Shaping a minibinder for an Actinoplanes CATRA-associated protein

The helical site on this target, a CATRA-Associated Small Protein domain-containing protein from Actinoplanes, mixes alanines and leucines with acidic and basic side chains. A binder must cover the nonpolar surface while leaving each charge a partner or access to water.

Target sequence: MDPWDDETVQDAVAVLRDVAEWHHTPQKWAQVELAMGALDDAVGTGDAEAVRAAVGEINRLGPKRILRIGSTTATGIPAPVLDRRDTLVHRLTHSRDEGDGRGRRRSR

Starting binder, 90 residues: SSSDEVKSNAKTTIFSIAILKRRLYRIASSKDSKISKEKKKIAFAYIDFLDKIPDQIYALVQSEEIDDDTKILILFRFAHTVRAIEAAAQ

In silico complex, binder last:
Amino acid sequence: MDPWDDETVQDAVAVLRDVAEWHHTPQKWAQVELAMGALDDAVGTGDAEAVRAAVGEINRLGPKRILRIGSTTATGIPAPVLDRRDTLVHRLTHSRDEGDGRGRRRSR
Amino acid sequence: SSSDEVKSNAKTTIFSIAILKRRLYRIASSKDSKISKEKKKIAFAYIDFLDKIPDQIYALVQSEEIDDDTKILILFRFAHTVRAIEAAAQ
């Protein structure tokens, strides 16, 4: 039995997709990257509650709605953060391919 | 490097806070009649306190006024507080 249900995986992937569209200052991007490291650790434990907790922290760092005109240095996702996001999405979605061989084709 | 050590300790503490907050939330919102109203009230108070810590940790990591050795000592204090709340919530 997978230690994660589909909802936990879908929620984590959804936040990671949202991150790619965010605009943040470099300081905020550093905070997001640190929180993504916590998600990576949580995935390593295989604990759904840990994954959900880490997703919550990333979500909390999301850009605020239009509240202030004050951030002039915000950028889209930096390449290192995008790379980490892609690695996490891959890790979250590929456990089935490696675990049981379901859907594996012998090509001859 | 001591900068990498600061980030590693901060990550670990933020992760522990996130897990503890979810555990406390399960207590605070539990419908189990064996969990007293006072215990739920205390759990909410711990959640409120813990909600303020991640931004303090991020500010600490990013401070240009505090050297890395001092940052690590302050992170130890945050980690100790988290463990104390975790023990009290047992």
């Amino acid at each position: 039995m997978d230690p994660w249900d589909d909802e936990t995986v879908q929620d984590a992937v959804a936040v990671l997709r949202d991150v790619a569209e965010w605009h943040h200052t470099p300081q905020k991007w550093a905070q997001v990257e640190l929180a993504m490291g916590a998600l990576d650790d949580a995935v390593g434990t295989g604990d759904a509650e840990a994954v959900r907790a880490a997703v919550g922290e990333i979500n909390r760092l999301g850009p605020k709605r239009i509240l202030r005109i004050g951030s002039t240095t915000a950028t889209g996702i930096p390449a290192p953060v995008l790379d980490r996001r892609d690695t996490l999405v891959h890790r979250l979605t590929h456990s089935r391919d490696e675990g049981d061989g379901r859907g594996r084709r012998r090509s001859r | 490097s001591s900068s990498d050590e600061v980030k590693s300790n901060a990550k670990t503490t933020i992760f522990s806070i996130a897990i503890l907050k979810r555990r406390l939330y399960r207590i605070a919102s539990s419908k189990d009649s064996k969990i007293s109203k006072e215990k739920k009230k205390i759990a909410f108070a711990y959640i409120d306190f813990l909600d303020k810590i991640p931004d303090q940790i991020y500010a600490l990591v990013q401070s240009e006024e505090i050297d890395d050795d001092t940052k690590i000592l302050i992170l130890f204090r945050f980690a100790h507080t988290v463990r104390a709340i975790e023990a009290a919530a047992q």

All structures and outcomes here are computed predictions, untested by experiment. Each candidate makes substitutions in the binder and is compared with its parent, the best design so far.

Does Arg26→His + Tyr58→Met help or hurt binding? It is predicted to hurt greatly, and the binder cannot be placed reliably. In the parent, Arg26 on helix 1 forms a salt bridge with target Glu49, while Tyr58 on helix 2 lies against target Gln31, Leu34 and Leu61 and hydrogen-bonds to Glu57. Either loss could matter.

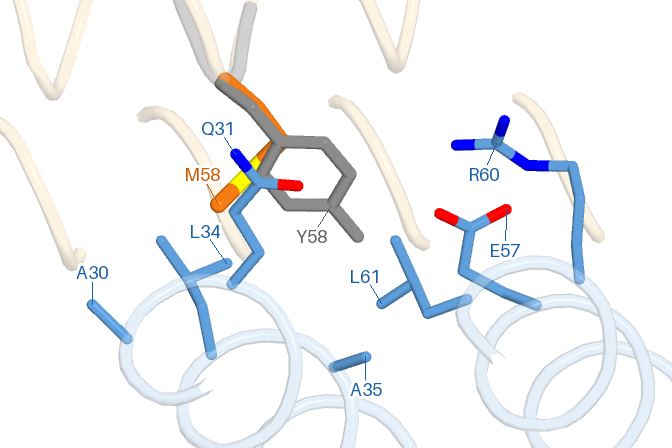
Tyr58→Met overlaid on the earlier pose near target Leu34 and Glu57, with the old side chain gray, the new orange and target residues blue. Dashes in these pictures mark polar contacts in a single prediction; the text follows the consensus of the predictions, so the two can differ.

How does Phe15→Trp compare with the best design so far? It falls behind in predicted binding. On helix 1, the larger ring keeps phenylalanine's contacts with target Ala42 and Ala50 and adds Asp41 and Thr45. The extra bulk may suit that polar edge poorly.

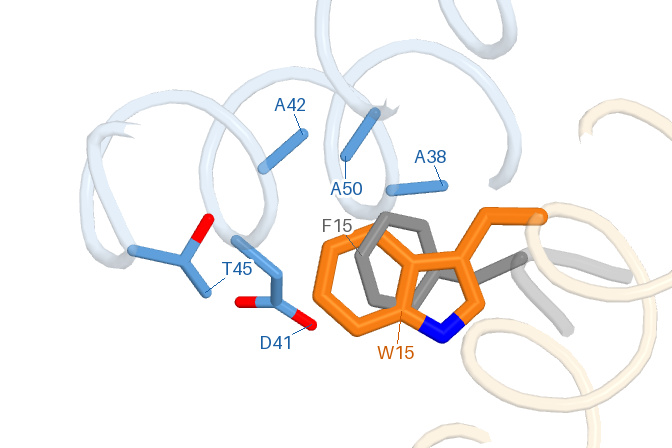
Phe15→Trp beside target Asp41, Ala42, Thr45 and Ala50.

What would you expect from Ala10→Val + Ile19→Tyr + Gln62→Glu? The prediction is a decline. Binder position 10 still only grazes target Leu34, and Tyr19 extends its contact from target Ala50 to Glu49 and Ala53. On helix 2, Glu62 loses a hydrogen bond to the backbone of target Gln27, a possible cause, since glutamate lacks glutamine's amide donor.

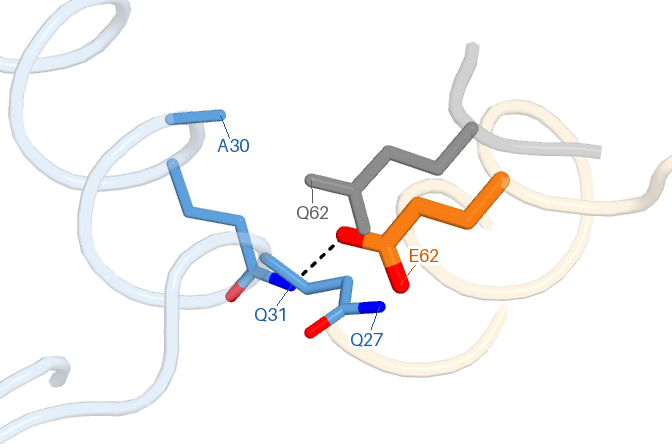
Gln62→Glu beside target Gln27 and Gln31.

Does Lys11→Trp + Ile14→Phe + Gln62→Ser gain or lose affinity? It loses much of its predicted affinity, leaving no dependable bound arrangement. Tryptophan cannot reproduce Lys11's salt bridge to target Asp41, phenylalanine adds bulk near target Glu57, and serine may be too short for Gln62's hydrogen bonds.

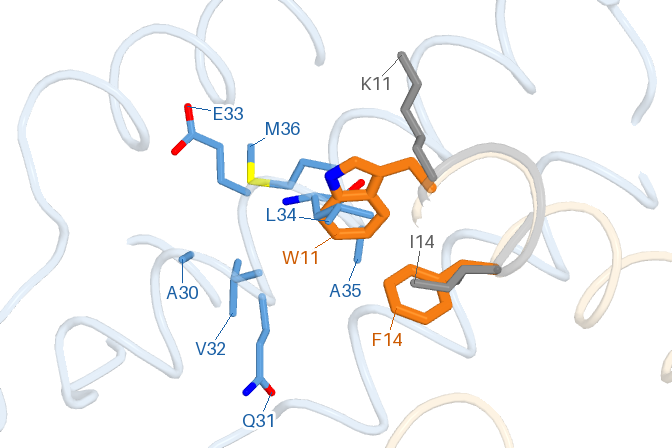
Lys11→Trp + Ile14→Phe overlaid on the earlier pose near target Gln31 and Leu34.

Does Asp55→Glu make a weaker or stronger partner? A weaker one, as modelled. Both acids reach from helix 2 to form a salt bridge with target Arg60, so the contacts do not explain the decline.

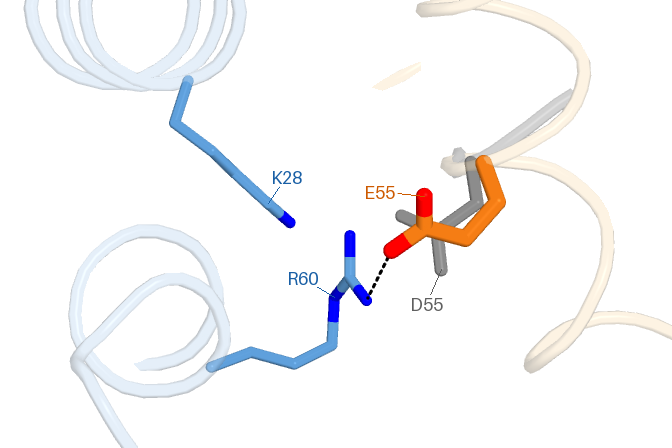
Asp55→Glu with target Lys28 and Arg60.

Should Lys11→Arg + Arg22→Tyr count as a gain? Yes, predicted binding improves, and both are carried forward. Arg11 preserves the salt bridge to target Asp41. Tyr22 gives up a bridge to target Glu49 but rests against Glu49, Arg52 and Ala53, and binder Arg23 now meets that glutamate too. Removing a positive charge beside target Arg52 may help, though neither substitution is tested alone.

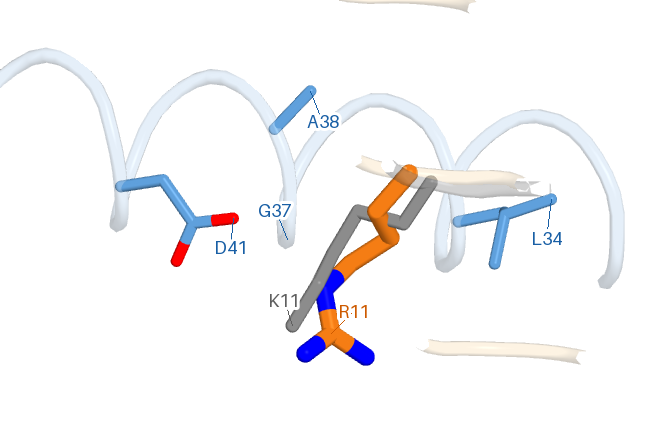
Lys11→Arg beside target Leu34, Gly37 and Asp41.

Is binding helped or hurt by Ile14→Phe + Ala18→Met + Pro54→Asp? It is badly hurt in the prediction, and the binder's placement becomes uncertain. In the parent, Ile14 meets target Leu34 and Glu57, Ala18 meets target Ala53, and Pro54 meets target Glu57. Larger side chains could crowd this fit, and aspartate could repel the glutamate.

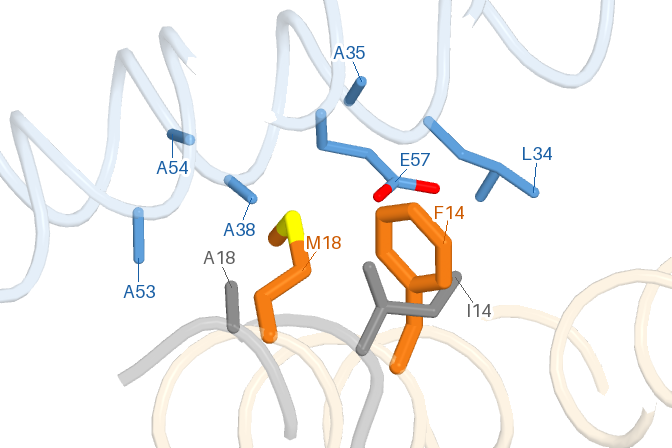
Ala18→Met + Ile14→Phe near target Leu34, Ala53 and Glu57.

Where does Ile19→Val + Tyr58→Phe + Gln62→Leu stand against the best design so far? Far behind in computed binding, with no trustworthy complex. Valine shortens a side chain touching target Ala50. The other substitutions remove the groups that hydrogen-bond to target Glu57, Gln27 and Gln31, suggesting that nonpolar contact alone is insufficient there.

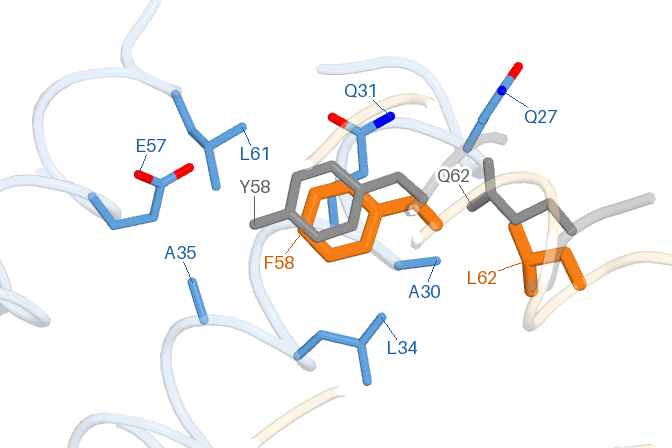
Tyr58→Phe + Gln62→Leu near target Gln27, Gln31 and Glu57.

What outcome would you anticipate for Asp51→Asn + Tyr58→Leu + Gln62→Arg? A steep predicted decline, without a settled binding position. Binder Asp51 only brushes target Arg60, so replacing the well-connected Tyr58 and Gln62 seems the likelier cause.

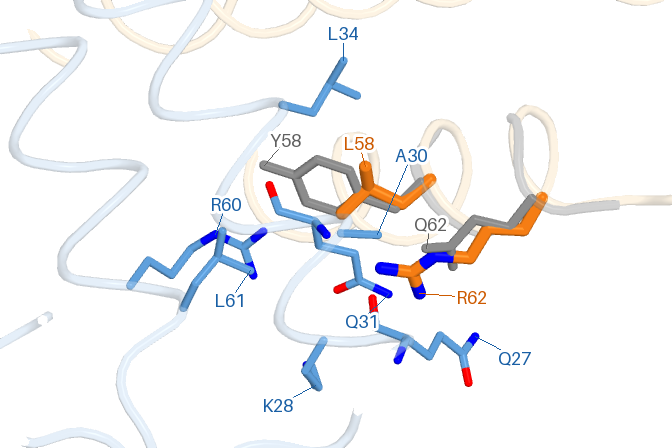
Tyr58→Leu + Gln62→Arg overlaid on the earlier pose near target Gln27, Gln31 and Leu34.

Does affinity rise or fall with Ala10→Arg + Ile14→Leu + Tyr58→Arg? Predicted affinity falls sharply, and the new contacts cannot be read reliably. All three original residues lie near target Leu34, a nonpolar spot that may accommodate two added charges poorly.

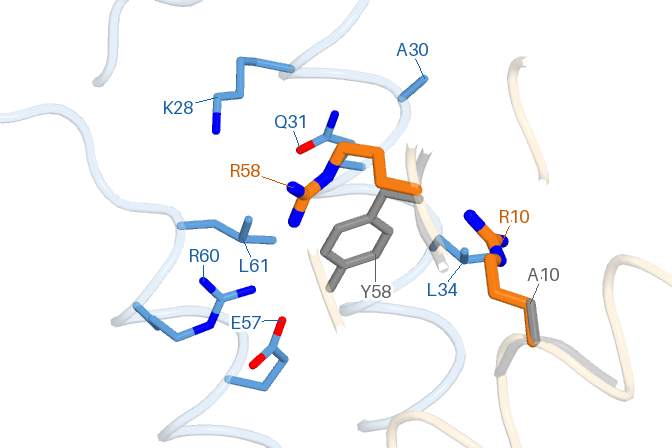
Tyr58→Arg + Ala10→Arg overlaid on the earlier pose near target Leu34, Glu57 and Arg60.

Is the candidate with Phe15→Lys + Asp48→Glu + Asp51→Tyr a weaker or stronger partner? Stronger, by prediction, and all three are kept. Tyr51 on helix 2 lies against target Arg60, which aspartate hardly reaches, and aromatic rings often pair well with arginine. Lys15 keeps contact with target Ala42 but loses Ala38 and Ala50, while binder position 48 makes no consistent contact either way. Tyrosine is a plausible contributor, but its effect is not isolated.

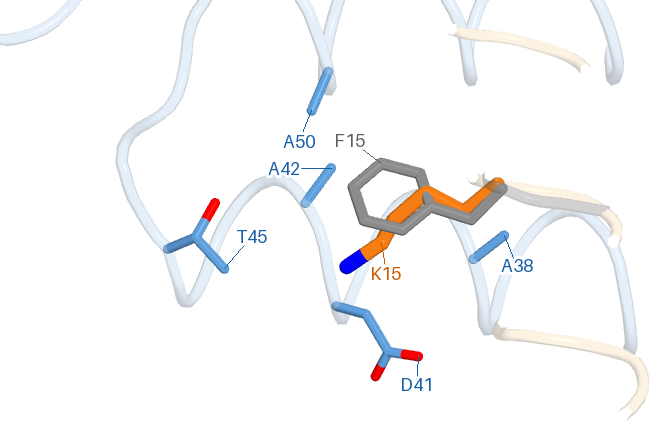
Phe15→Lys beside target Asp41, Ala42 and Ala50.

Does Arg23→Asn + Tyr51→Asp + Tyr58→His qualify as a gain in binding? No, the predicted loss is large, with no reliable docking. The candidate removes the charge behind Arg23's salt bridge to target Glu49, takes the ring away from target Arg60, and shrinks the ring against target Leu34 and Leu61. Each could contribute.

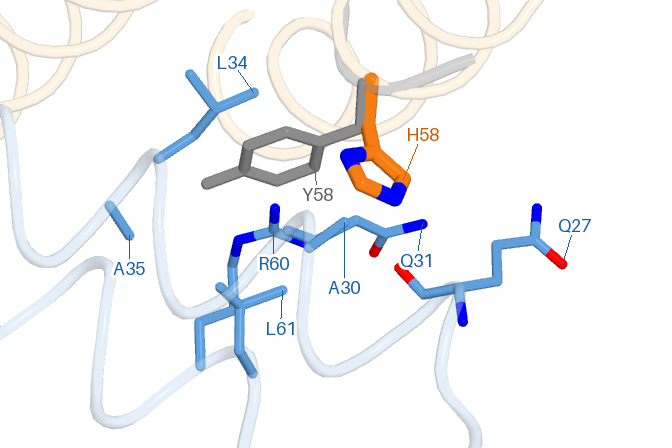
Tyr58→His overlaid on the earlier pose near target Gln31, Leu34 and Leu61.

Will Pro54→Lys hurt or help? It hurts predicted binding severely, leaving the complex ill defined. Proline on helix 2 nestles against target Glu57 and Arg60. A long, positive lysine may crowd that spot or repel the arginine, and losing proline may also alter the helix.

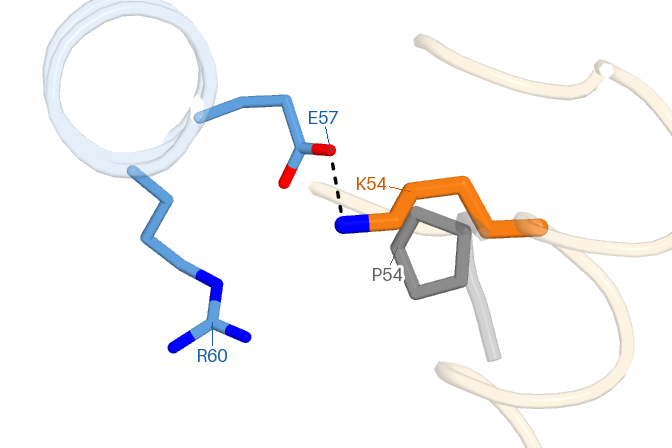
Pro54→Lys with target Glu57 and Arg60.

How does Tyr22→Gln + Tyr58→Asn stack up against the best design so far? It trails far behind in modelled binding and has no clear placement. In the parent, Tyr22 covers target Glu49, Arg52 and Ala53 and hydrogen-bonds to that arginine. Amides can form hydrogen bonds too, but probably cannot replace the broad surfaces of the two rings.

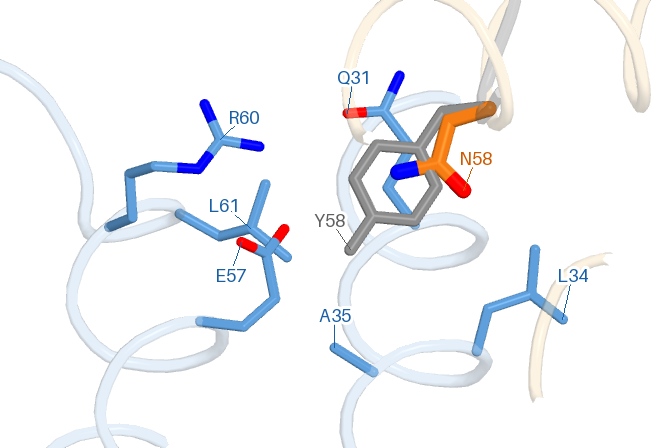
Tyr58→Asn overlaid on the earlier pose near target Leu34, Glu57 and Leu61.

What would you expect Arg11→Gln to do? Essentially nothing to predicted binding, so Arg11 stays. Glutamine still touches target Leu34 and Gly37 but loses the salt bridge to Asp41. Binder Lys15 now bridges to that aspartate, which may compensate.

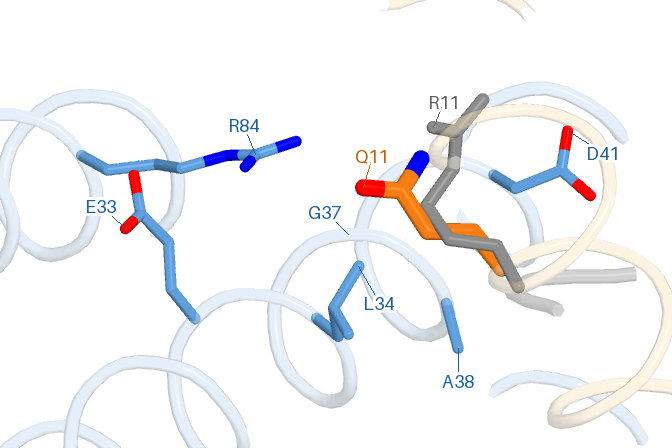
Arg11→Gln beside target Leu34, Gly37 and Asp41.

Is affinity lost or gained with Ala18→Gly + Pro54→Lys? Much is lost in the prediction, and no convincing complex emerges. Glycine removes the methyl group touching target Ala53, but Pro54→Lys is already very damaging alone, so glycine's effect is unknown.

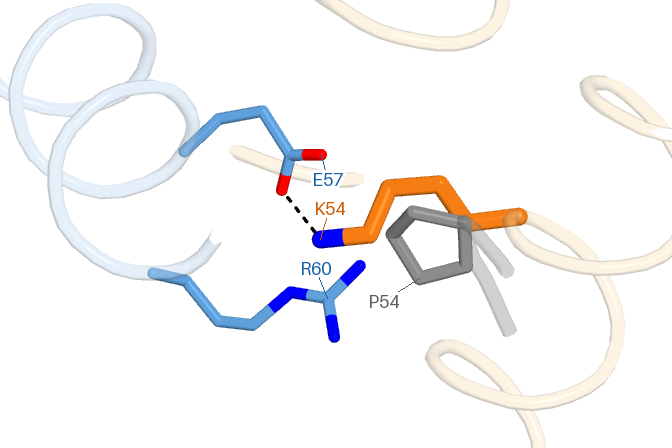
Pro54→Lys in this candidate, with target Glu57 and Arg60.

Does Lys15→Leu give a weaker or stronger partner? A stronger one, as computed, and it is kept. Leucine holds the contact with target Ala42 and regains Ala50. A medium-sized nonpolar side chain probably suits these methyl groups better than a charged one.

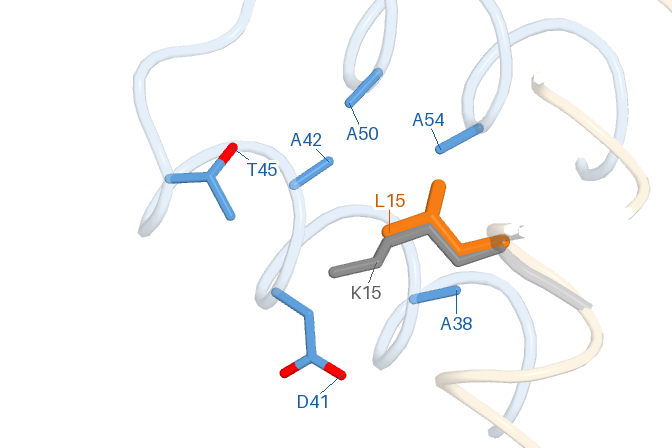
Lys15→Leu beside target Ala42 and Ala50.

That candidate is the best overall, with a confidently modelled interface and far better predicted binding than the start. It carries Lys11→Arg + Phe15→Leu + Arg22→Tyr + Asp48→Glu + Asp51→Tyr.

Final binder: SSSDEVKSNARTTILSIAILKYRLYRIASSKDSKISKEKKKIAFAYIEFLYKIPDQIYALVQSEEIDDDTKILILFRFAHTVRAIEAAAQ

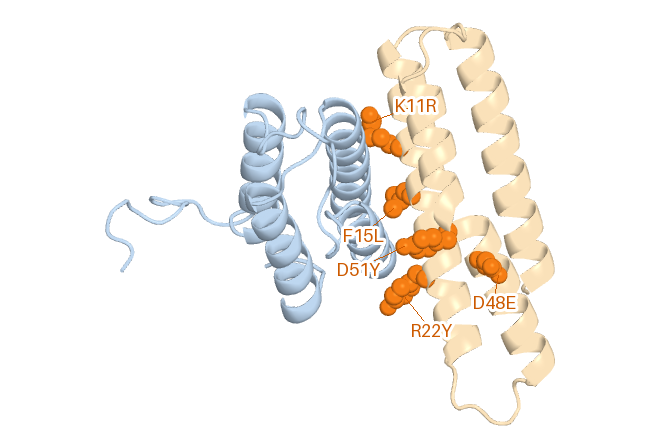
The final complex, with the target pale blue, the binder pale orange and side chains that differ from the start as orange spheres.

On binder helix 1, the predictions favor modest nonpolar side chains, Leu15, Ala18 and Ile19, over target Ala42, Ala50 and Ala53. Around them, they favor a positive partner for target Asp41, supplied by Arg11, and Tyr22 and Arg23 against target Glu49.

On binder helix 2, they favor aromatic Tyr51, compact Pro54 and the short acid Asp55 around target Arg60. Tyr58 offers a ring to target Leu34 and Leu61 and a hydroxyl to Glu57, while Gln62's amide hydrogen-bonds to target Gln27 and Gln31. Every candidate replacing Tyr58 or Gln62 fares worse, although always with other substitutions present. The clearest things to avoid, each predicted from a single substitution, are lysine at binder position 54, glutamate at 55 and tryptophan at 15.